The target is a DUF1330 domain-containing protein from Actinomycetes.

Target sequence: MHYVIFTRTDQTPDAELGHYLANVGATLDPFYGRLLTFGEPERLEGETRYTRTALLEFPTEDDARAWYRSPAYQELVHWRTQALGHSVDINLLTGAAA

Starting nanobody, numbered sequentially along its chain: EVQLQESGGGLVQAGGSLRLSCAASGRTESIYAEGWFRQAPGKEREFVAEIFVENGRTYYADSVKGRFTISRDNAKNTVYLQMNSLKPEDTAVYYCAALSFGKYIKLYWGQGTQVTVSS

The two are predicted to dock like this:
């Protein structure tokens, strides 16, 4: 399995990101993506206070990359960056062999 | 499938207090966060306060910090906004919002309640 992790440290209220948050799920379906978890992570160690973490799961690396580059998802990226000036850190990870 | 109903708005003198309520009904088990926004005439809707269901953590806009308190009664599925030391600039329609997390994240809004602070 392949994973996409979102992290951010800003205090933007979730409802201000409502258009993005409410529409991201539908962009995953053509690429078999799943939202596994979303929320404020509990800090067990370290200095950085993350305000939100989301974890997506994809069957393949190609599915994850195709999803990220998809017109539907990129439209939401442009909305949150241009309309609100909001960005997140987004990283692709490979899971351990089953 | 989540309905939100605000109450408690009204007219109050500057320096006064009001408590807003937001009752959630429907499929409330998936709600992970609730909050308050406000919109003054001719302005954009702005964030006021947010509370997270699972850990009770709260967040406030700088303009209301120290004056407003958000809280939640889990048994009643009701969120409150205690507004103290009210100022004329707090005059707005106050909206309750809820976020749910299931297969997708969904955002719900209430109809709004008017708060008017006279000087």
């Amino acid at each position: 399995m392949h994973y996409v992790i979102f992290t951010r440290t800003d205090q933007t209220p979730d409802a201000e990101l409502g258009h993005y948050l409410a529409n991201v799920g539908a962009t995953l379906d053509p690429f078999y993506g799943r939202l596994l978890t979303f929320g404020e992570p509990e800090r067990l160690e370290g200095e950085t206070r993350y305000t939100r973490t989301a974890l997506l799961e994809f069957p393949t690396e190609d599915d994850a990359r195709a999803w990220y580059r998809s017109p539907a998802y990129q439209e939401l990226v442009h909305w949150r960056t241009q309309a609100l000036g909001h960005s997140v850190d987004i990283n692709l990870l490979t899971g351990a062999a089953a | 499938e989540v309905q939100l109903q605000e109450s408690g708005g009204g007219l109050v003198q500057a320096g006064g207090s009001l408590r807003l309520s937001c009752a959630a009904s429907g499929r409330t088990e998936s709600i992970y966060a609730e909050g308050w926004f406000r919109q003054a005439p001719g302005k954009e809707r702005e964030f006021v306060a947010e509370i997270f269901v699972e850990n009770g953590r709260t967040y406030y806009a700088d303009s209301v910090k120290g004056r407003f308190t958000i809280s939640r009664d889990n048994a009643k599925n009701t969120v409150y906004l205690q507004m103290n030391s009210l100022k004329p600039e707090d005059t707005a329609v106050y909206y309750c919002a809820a976020l749910s997390f299931g297969k997708y994240i969904k955002l719900y809004w209430g109809q709004g309640t008017q708060v008017t602070v006279s000087s």

All structures here are modeled rather than measured, so every effect on binding is a prediction.

## Step 1: Positions 59 and 99

What do Y59->R and L99->I do together? The binder's Y59, in CDR2, rests against target Q11 and hydrogen-bonds to E40, while its L99, in CDR3, touches target D14. The predicted effect is strongly negative. The model finds no reliable pose, and neither substitution can be blamed alone.

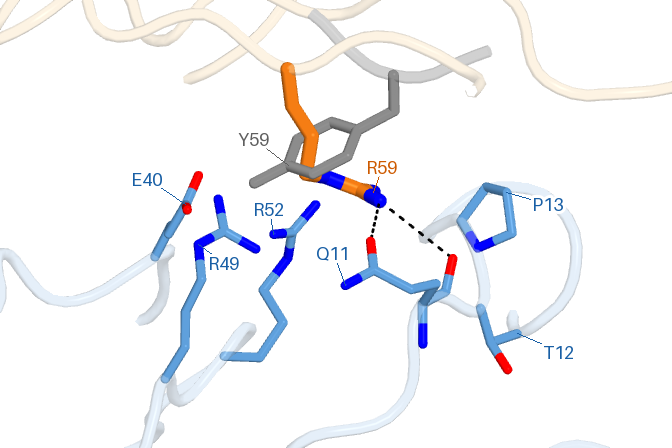
Y59->R near target Q11, P13 and E40, with the old side chain gray, the new one orange and target residues blue. Each close-up shows one of several predicted models, with close polar atoms joined by dashes; a bond that most other predictions lack is treated as absent in the text.

## Step 2: Valine at 99

What if Y59->R comes with L99->V instead? Starting again from the original, this replaces the same contacts with target Q11, E40 and D14. The variant is far less likely to bind, by the model, and its placement is uncertain. The shared arginine could be responsible, but so could branching close to the backbone at 99.

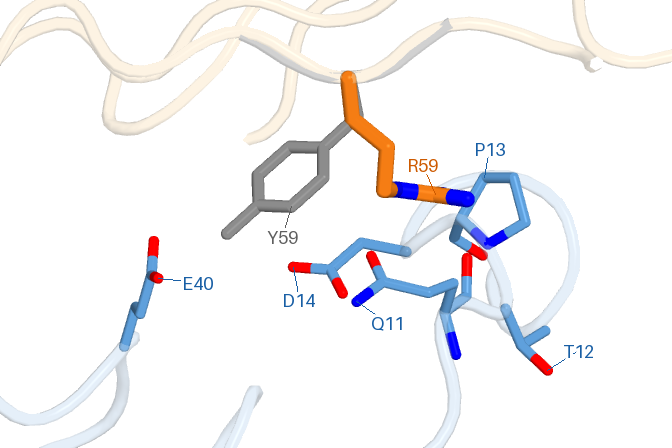
Y59->R, laid onto the earlier pose, near target Q11, P13 and E40.

## Step 3: Positions 32 and 104

How do Y32->N and Y104->F fare? In CDR1, Y32 hydrogen-bonds to target D14 and lies against F38; in CDR3, Y104 covers target G25 and hydrogen-bonds to D29. The pair is predicted to be highly deleterious. No dependable pose emerges, perhaps because both hydroxyls that bond to target aspartates are gone.

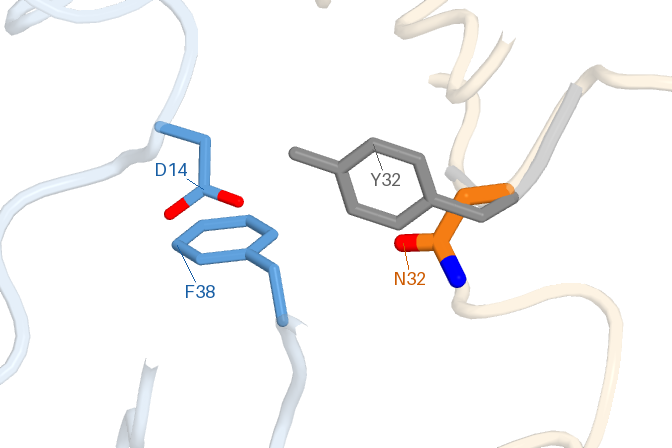
Y32->N, laid onto the earlier pose, near target D14 and F38.

## Step 4: Valine at 104

What about Y104->V alone? It replaces the tyrosine that meets target G25 and D29. The result is far inferior by the score, with no convincing pose. Valine probably lacks both the reach to cover the helix at G25 and a donor for D29.

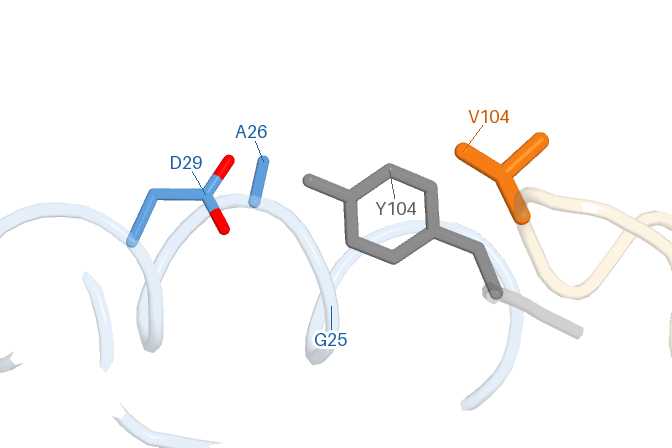
Y104->V, laid onto the earlier pose, near target G25 and D29.

## Step 5: Histidine at 59

How does Y59->H compare? The binder's tyrosine spans target Q11 and E40. The substitution is predicted to be harmful, and the starting sequence remains the working design. The pose is again uncertain; the shorter ring may not cover the same distance.

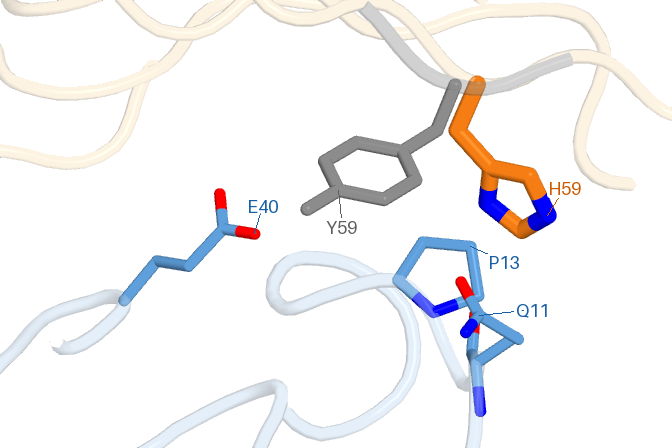
Y59->H near target Q11, P13 and E40.

## Step 6: Lysine at 52

What happens with F52->K in CDR2? The binder's phenylalanine leans on target R52. The variant is more likely to bind, by the model, and becomes the working design. Lysine forms a salt bridge with target D14, which apparently outweighs its nearness to the positive R52 and the loss of two contacts, binder Y32's hydrogen bond to D14 and Y59's packing on Q11.

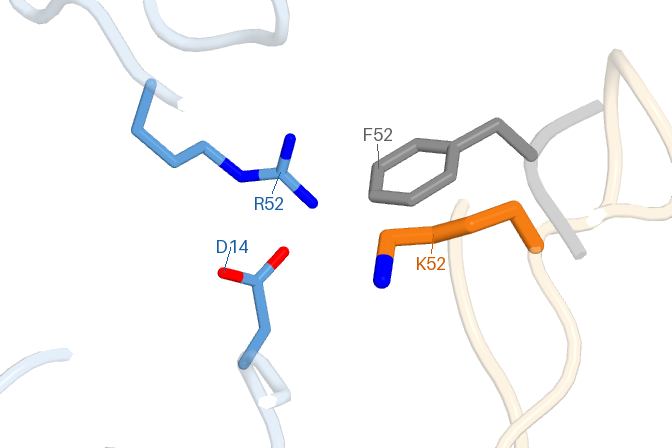
F52->K near target D14 and R52.

## Step 7: Positions 57 and 101

What comes of R57->E with F101->S? In CDR2, R57 pairs with target E40 but sits near R49; in CDR3, F101 lies across target L35, T37 and F38. The predicted effect is negative. E57 bridges to R49 but faces the like-charged E40, S101 makes no lasting contact, and binder I105 loses target L35. Lost hydrophobic packing is a plausible cause, though the charge reversal may contribute.

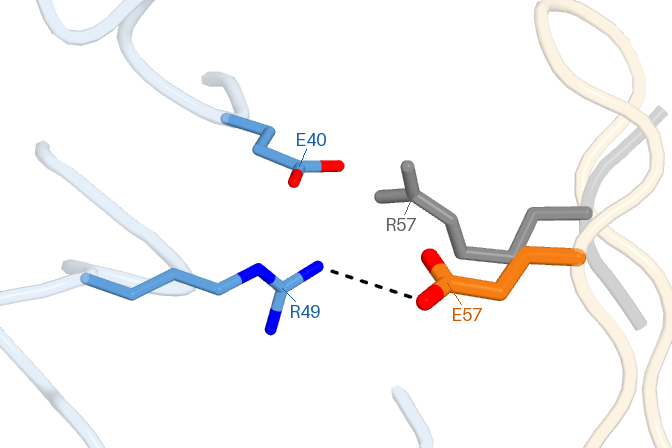
R57->E near target E40 and R49.

## Step 8: Glycine at 104

What does Y104->G do? The binder's ring lies over target G25, with its hydroxyl bonded to D29. This substitution is predicted to be deleterious. Glycine holds no steady contact and the pose moves, suggesting that tyrosine helps fix the nanobody's position.

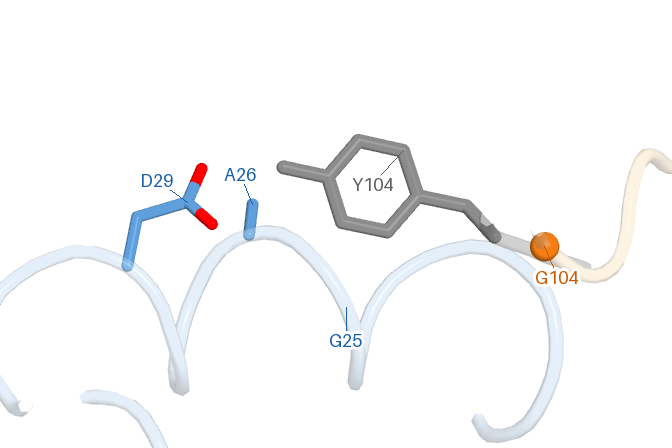
Y104->G near target G25, A26 and D29.

## Step 9: Serine at 106

Does K106->S matter? This CDR3 lysine has no consistent contact with the target. The variant is superior by the score and becomes the working design. Serine makes no contact either, although binder L99 now reaches target A15. The contacts do not clearly explain the gain.

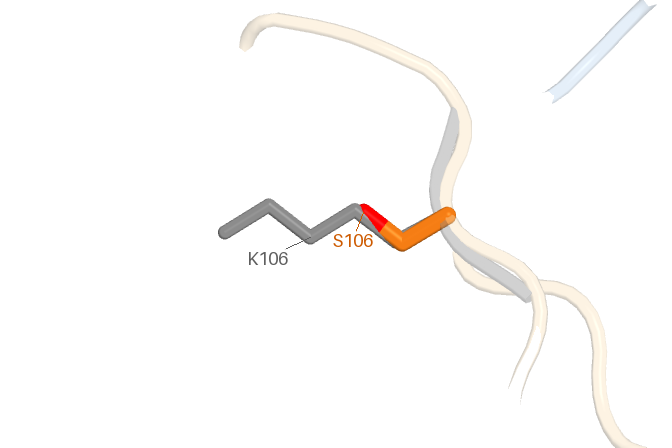
K106->S, with no target residue close enough to draw.

## Step 10: Positions 101 and 107

How about F101->I with L107->Q, both in CDR3? F101 covers target L35, T37 and F38, and L107 touches target G18. The pair is predicted to be beneficial, and both join the working design. I101 keeps only F38, while Q107 still meets G18; target A15 gains the binder's framework F47 and loses its L99. A smaller hydrophobic group seems sufficient at 101, but neither substitution can take the credit alone.

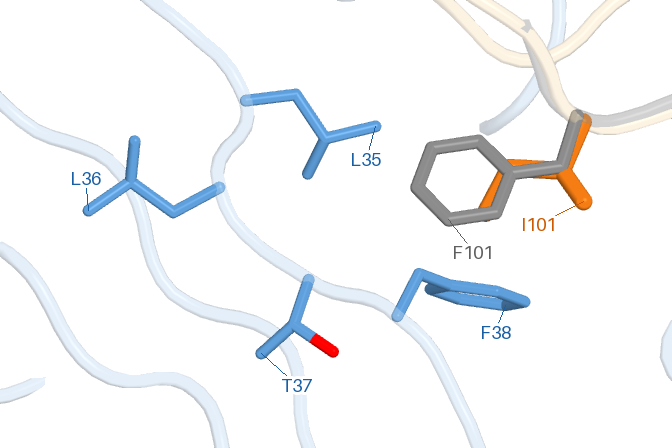
F101->I near target L35, T37 and F38.

## Step 11: Arginine at 103

What does K103->R change? This CDR3 lysine only grazes target D29 and L35. The substitution is predicted to be neutral and is not kept. Arginine does form a salt bridge with D29, but at the edge of the interface, competition from water may leave it worth little.

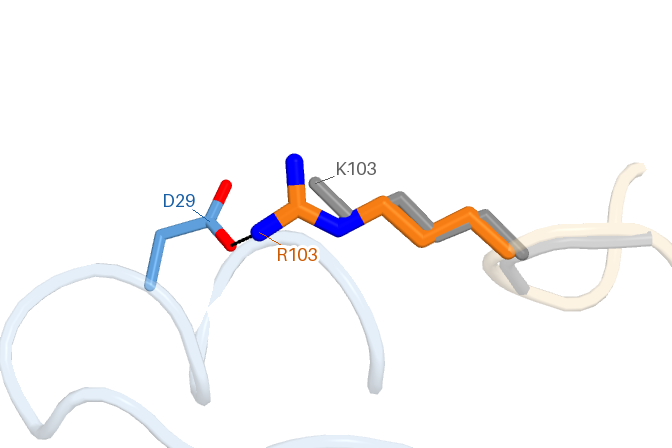
K103->R near target D29.

## Step 12: Positions 32 and 57

Where do Y32->L and R57->Y lead? The binder's Y32 contacts target D14 and F38, and its R57 pairs with target E40. The variant is less likely to bind, by the model. L32 retains only F38, and Y57 settles against target R49. Losing the D14 contact and the E40 bridge probably costs more than is recovered elsewhere, including a new bridge from binder E54 to target R52.

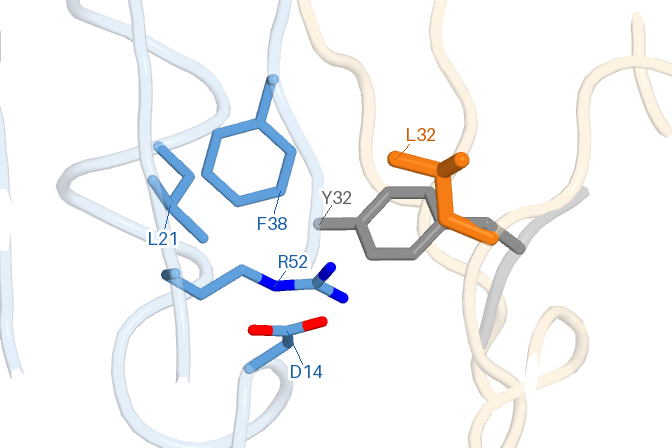
Y32->L near target D14, F38 and R52.

## Step 13: Positions 52 and 104

What follows from K52->D with Y104->Q? The binder's K52 bridges to target D14, and its Y104 touches target G25, L28 and D29, hydrogen-bonding to the last. The combination is inferior by the score. D52 gives up the bridge and lies near the target's negative E40, while Q104 keeps only G25. Either loss could account for the result.

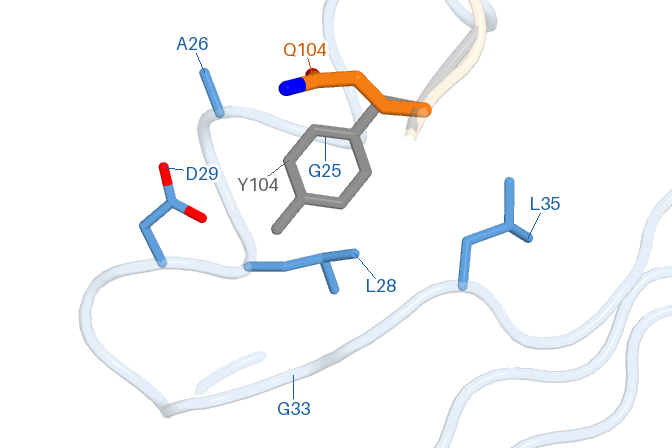
Y104->Q near target G25, L28 and D29.

## Step 14: Serine at 33

What is the effect of A33->S? This CDR1 alanine makes no regular contact with the target. The substitution is predicted to be helpful and enters the working design. Serine also stays out of contact, but binder Y59 gains a hydrogen bond to target R52, and binder E50 leaves P13. The benefit may be indirect, through a small adjustment of neighboring side chains.

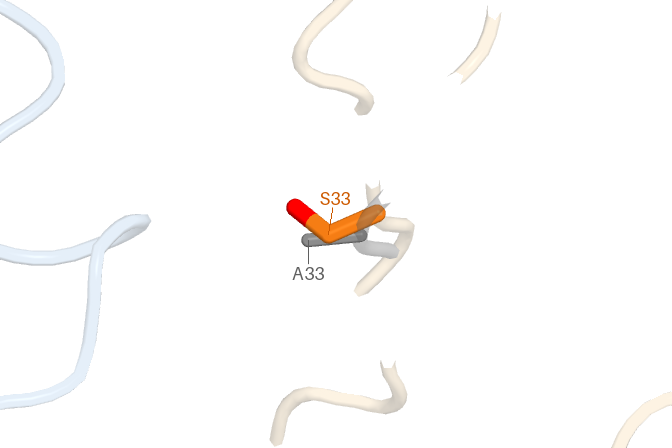
A33->S, with no target residue close enough to draw.

## Step 15: Lysine at 32

How does Y32->K fare? The binder's Y32 now hydrogen-bonds to target D14 and R52 and lies against D14, F38 and G39. The predicted effect is negative. Lysine touches F38 and bonds to its backbone, and binder S33 picks up D14, but Y59's bond to target R52 disappears. A flexible chain seems a poor replacement for a broad ring with a hydroxyl.

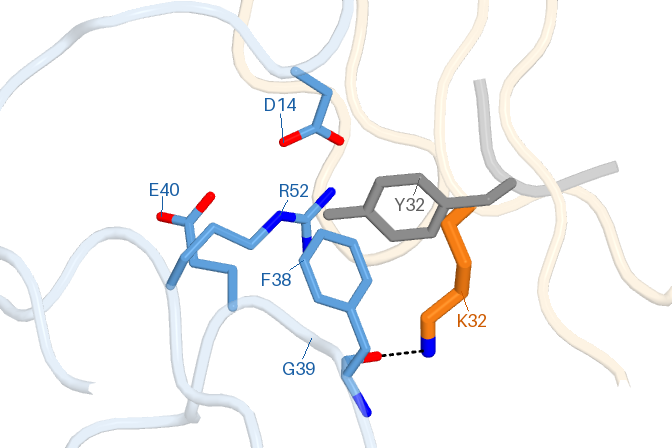
Y32->K near target D14, F38 and R52.

## Step 16: Positions 32 and 59

What about Y32->I with Y59->N? Both binder tyrosines hydrogen-bond to target R52; Y32 also meets D14, F38 and G39, and Y59 rests on P13. The pair is predicted to be harmful. I32 keeps only F38, N59 keeps only P13, and binder K52 loses its bridge to D14. The polar network around D14 and R52 appears to depend on at least one of these tyrosines.

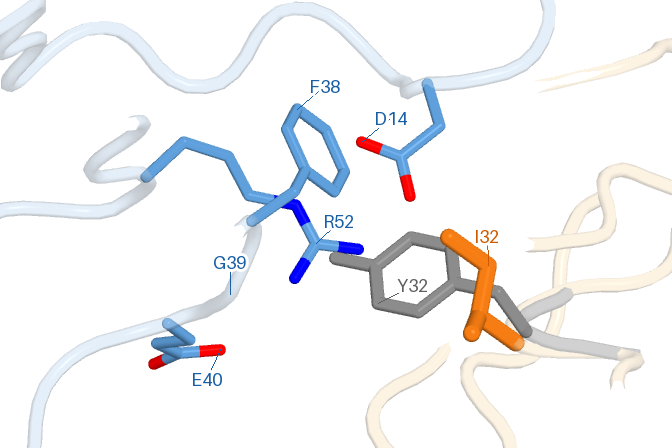
Y32->I near target D14, F38 and R52.

## Step 17: Positions 103 and 107

What do K103->R and Q107->E do together? The binder's K103 brushes target D29 and L35, and its Q107 touches target G18. The variant is about level by the score, so neither is adopted. R103 only skims L35, with no bridge to D29 this time, and E107 still meets G18. Both positions seem tolerant.

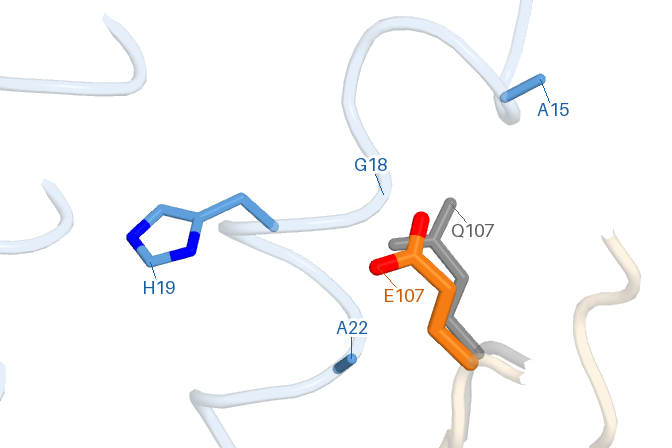
Q107->E near target A15, G18 and A22.

## What the target wants

The best design overall carries A33->S, F52->K, F101->I, K106->S and L107->Q. It has a confidently modeled interface and is far more likely to bind than the start, by the model.

Its sequence: EVQLQESGGGLVQAGGSLRLSCAASGRTESIYSEGWFRQAPGKEREFVAEIKVENGRTYYADSVKGRFTISRDNAKNTVYLQMNSLKPEDTAVYYCAALSIGKYISQYWGQGTQVTVSS

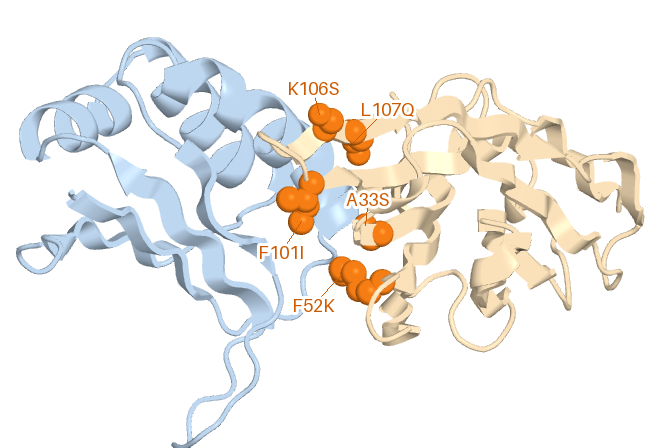
The whole final complex, with the target pale blue, the binder pale orange and side chains that differ from the start as orange spheres.

The predictions favor a polar network around target D14 and R52: a binder lysine at 52 to pair with D14, and tyrosines at 32 and 59 to supply both packing and hydrogen bonds. They also favor tyrosine at 104, covering target G25 and L28 and bonding to D29.

Hydrophobic binder residues complete the modeled interface, with I101 and I105 on target F38, L99 against D14, and framework F37 and F47 around A15. Serine is preferred at 33 and 106, probably indirectly, while 103 and 107 allow some variation.

By these predictions, avoid replacing the three tyrosines. Be wary too of acidic residues at 52 or 57, near target E40, of losing R57's bridge to E40, and of serine at 101, though these changes were tested only in pairs.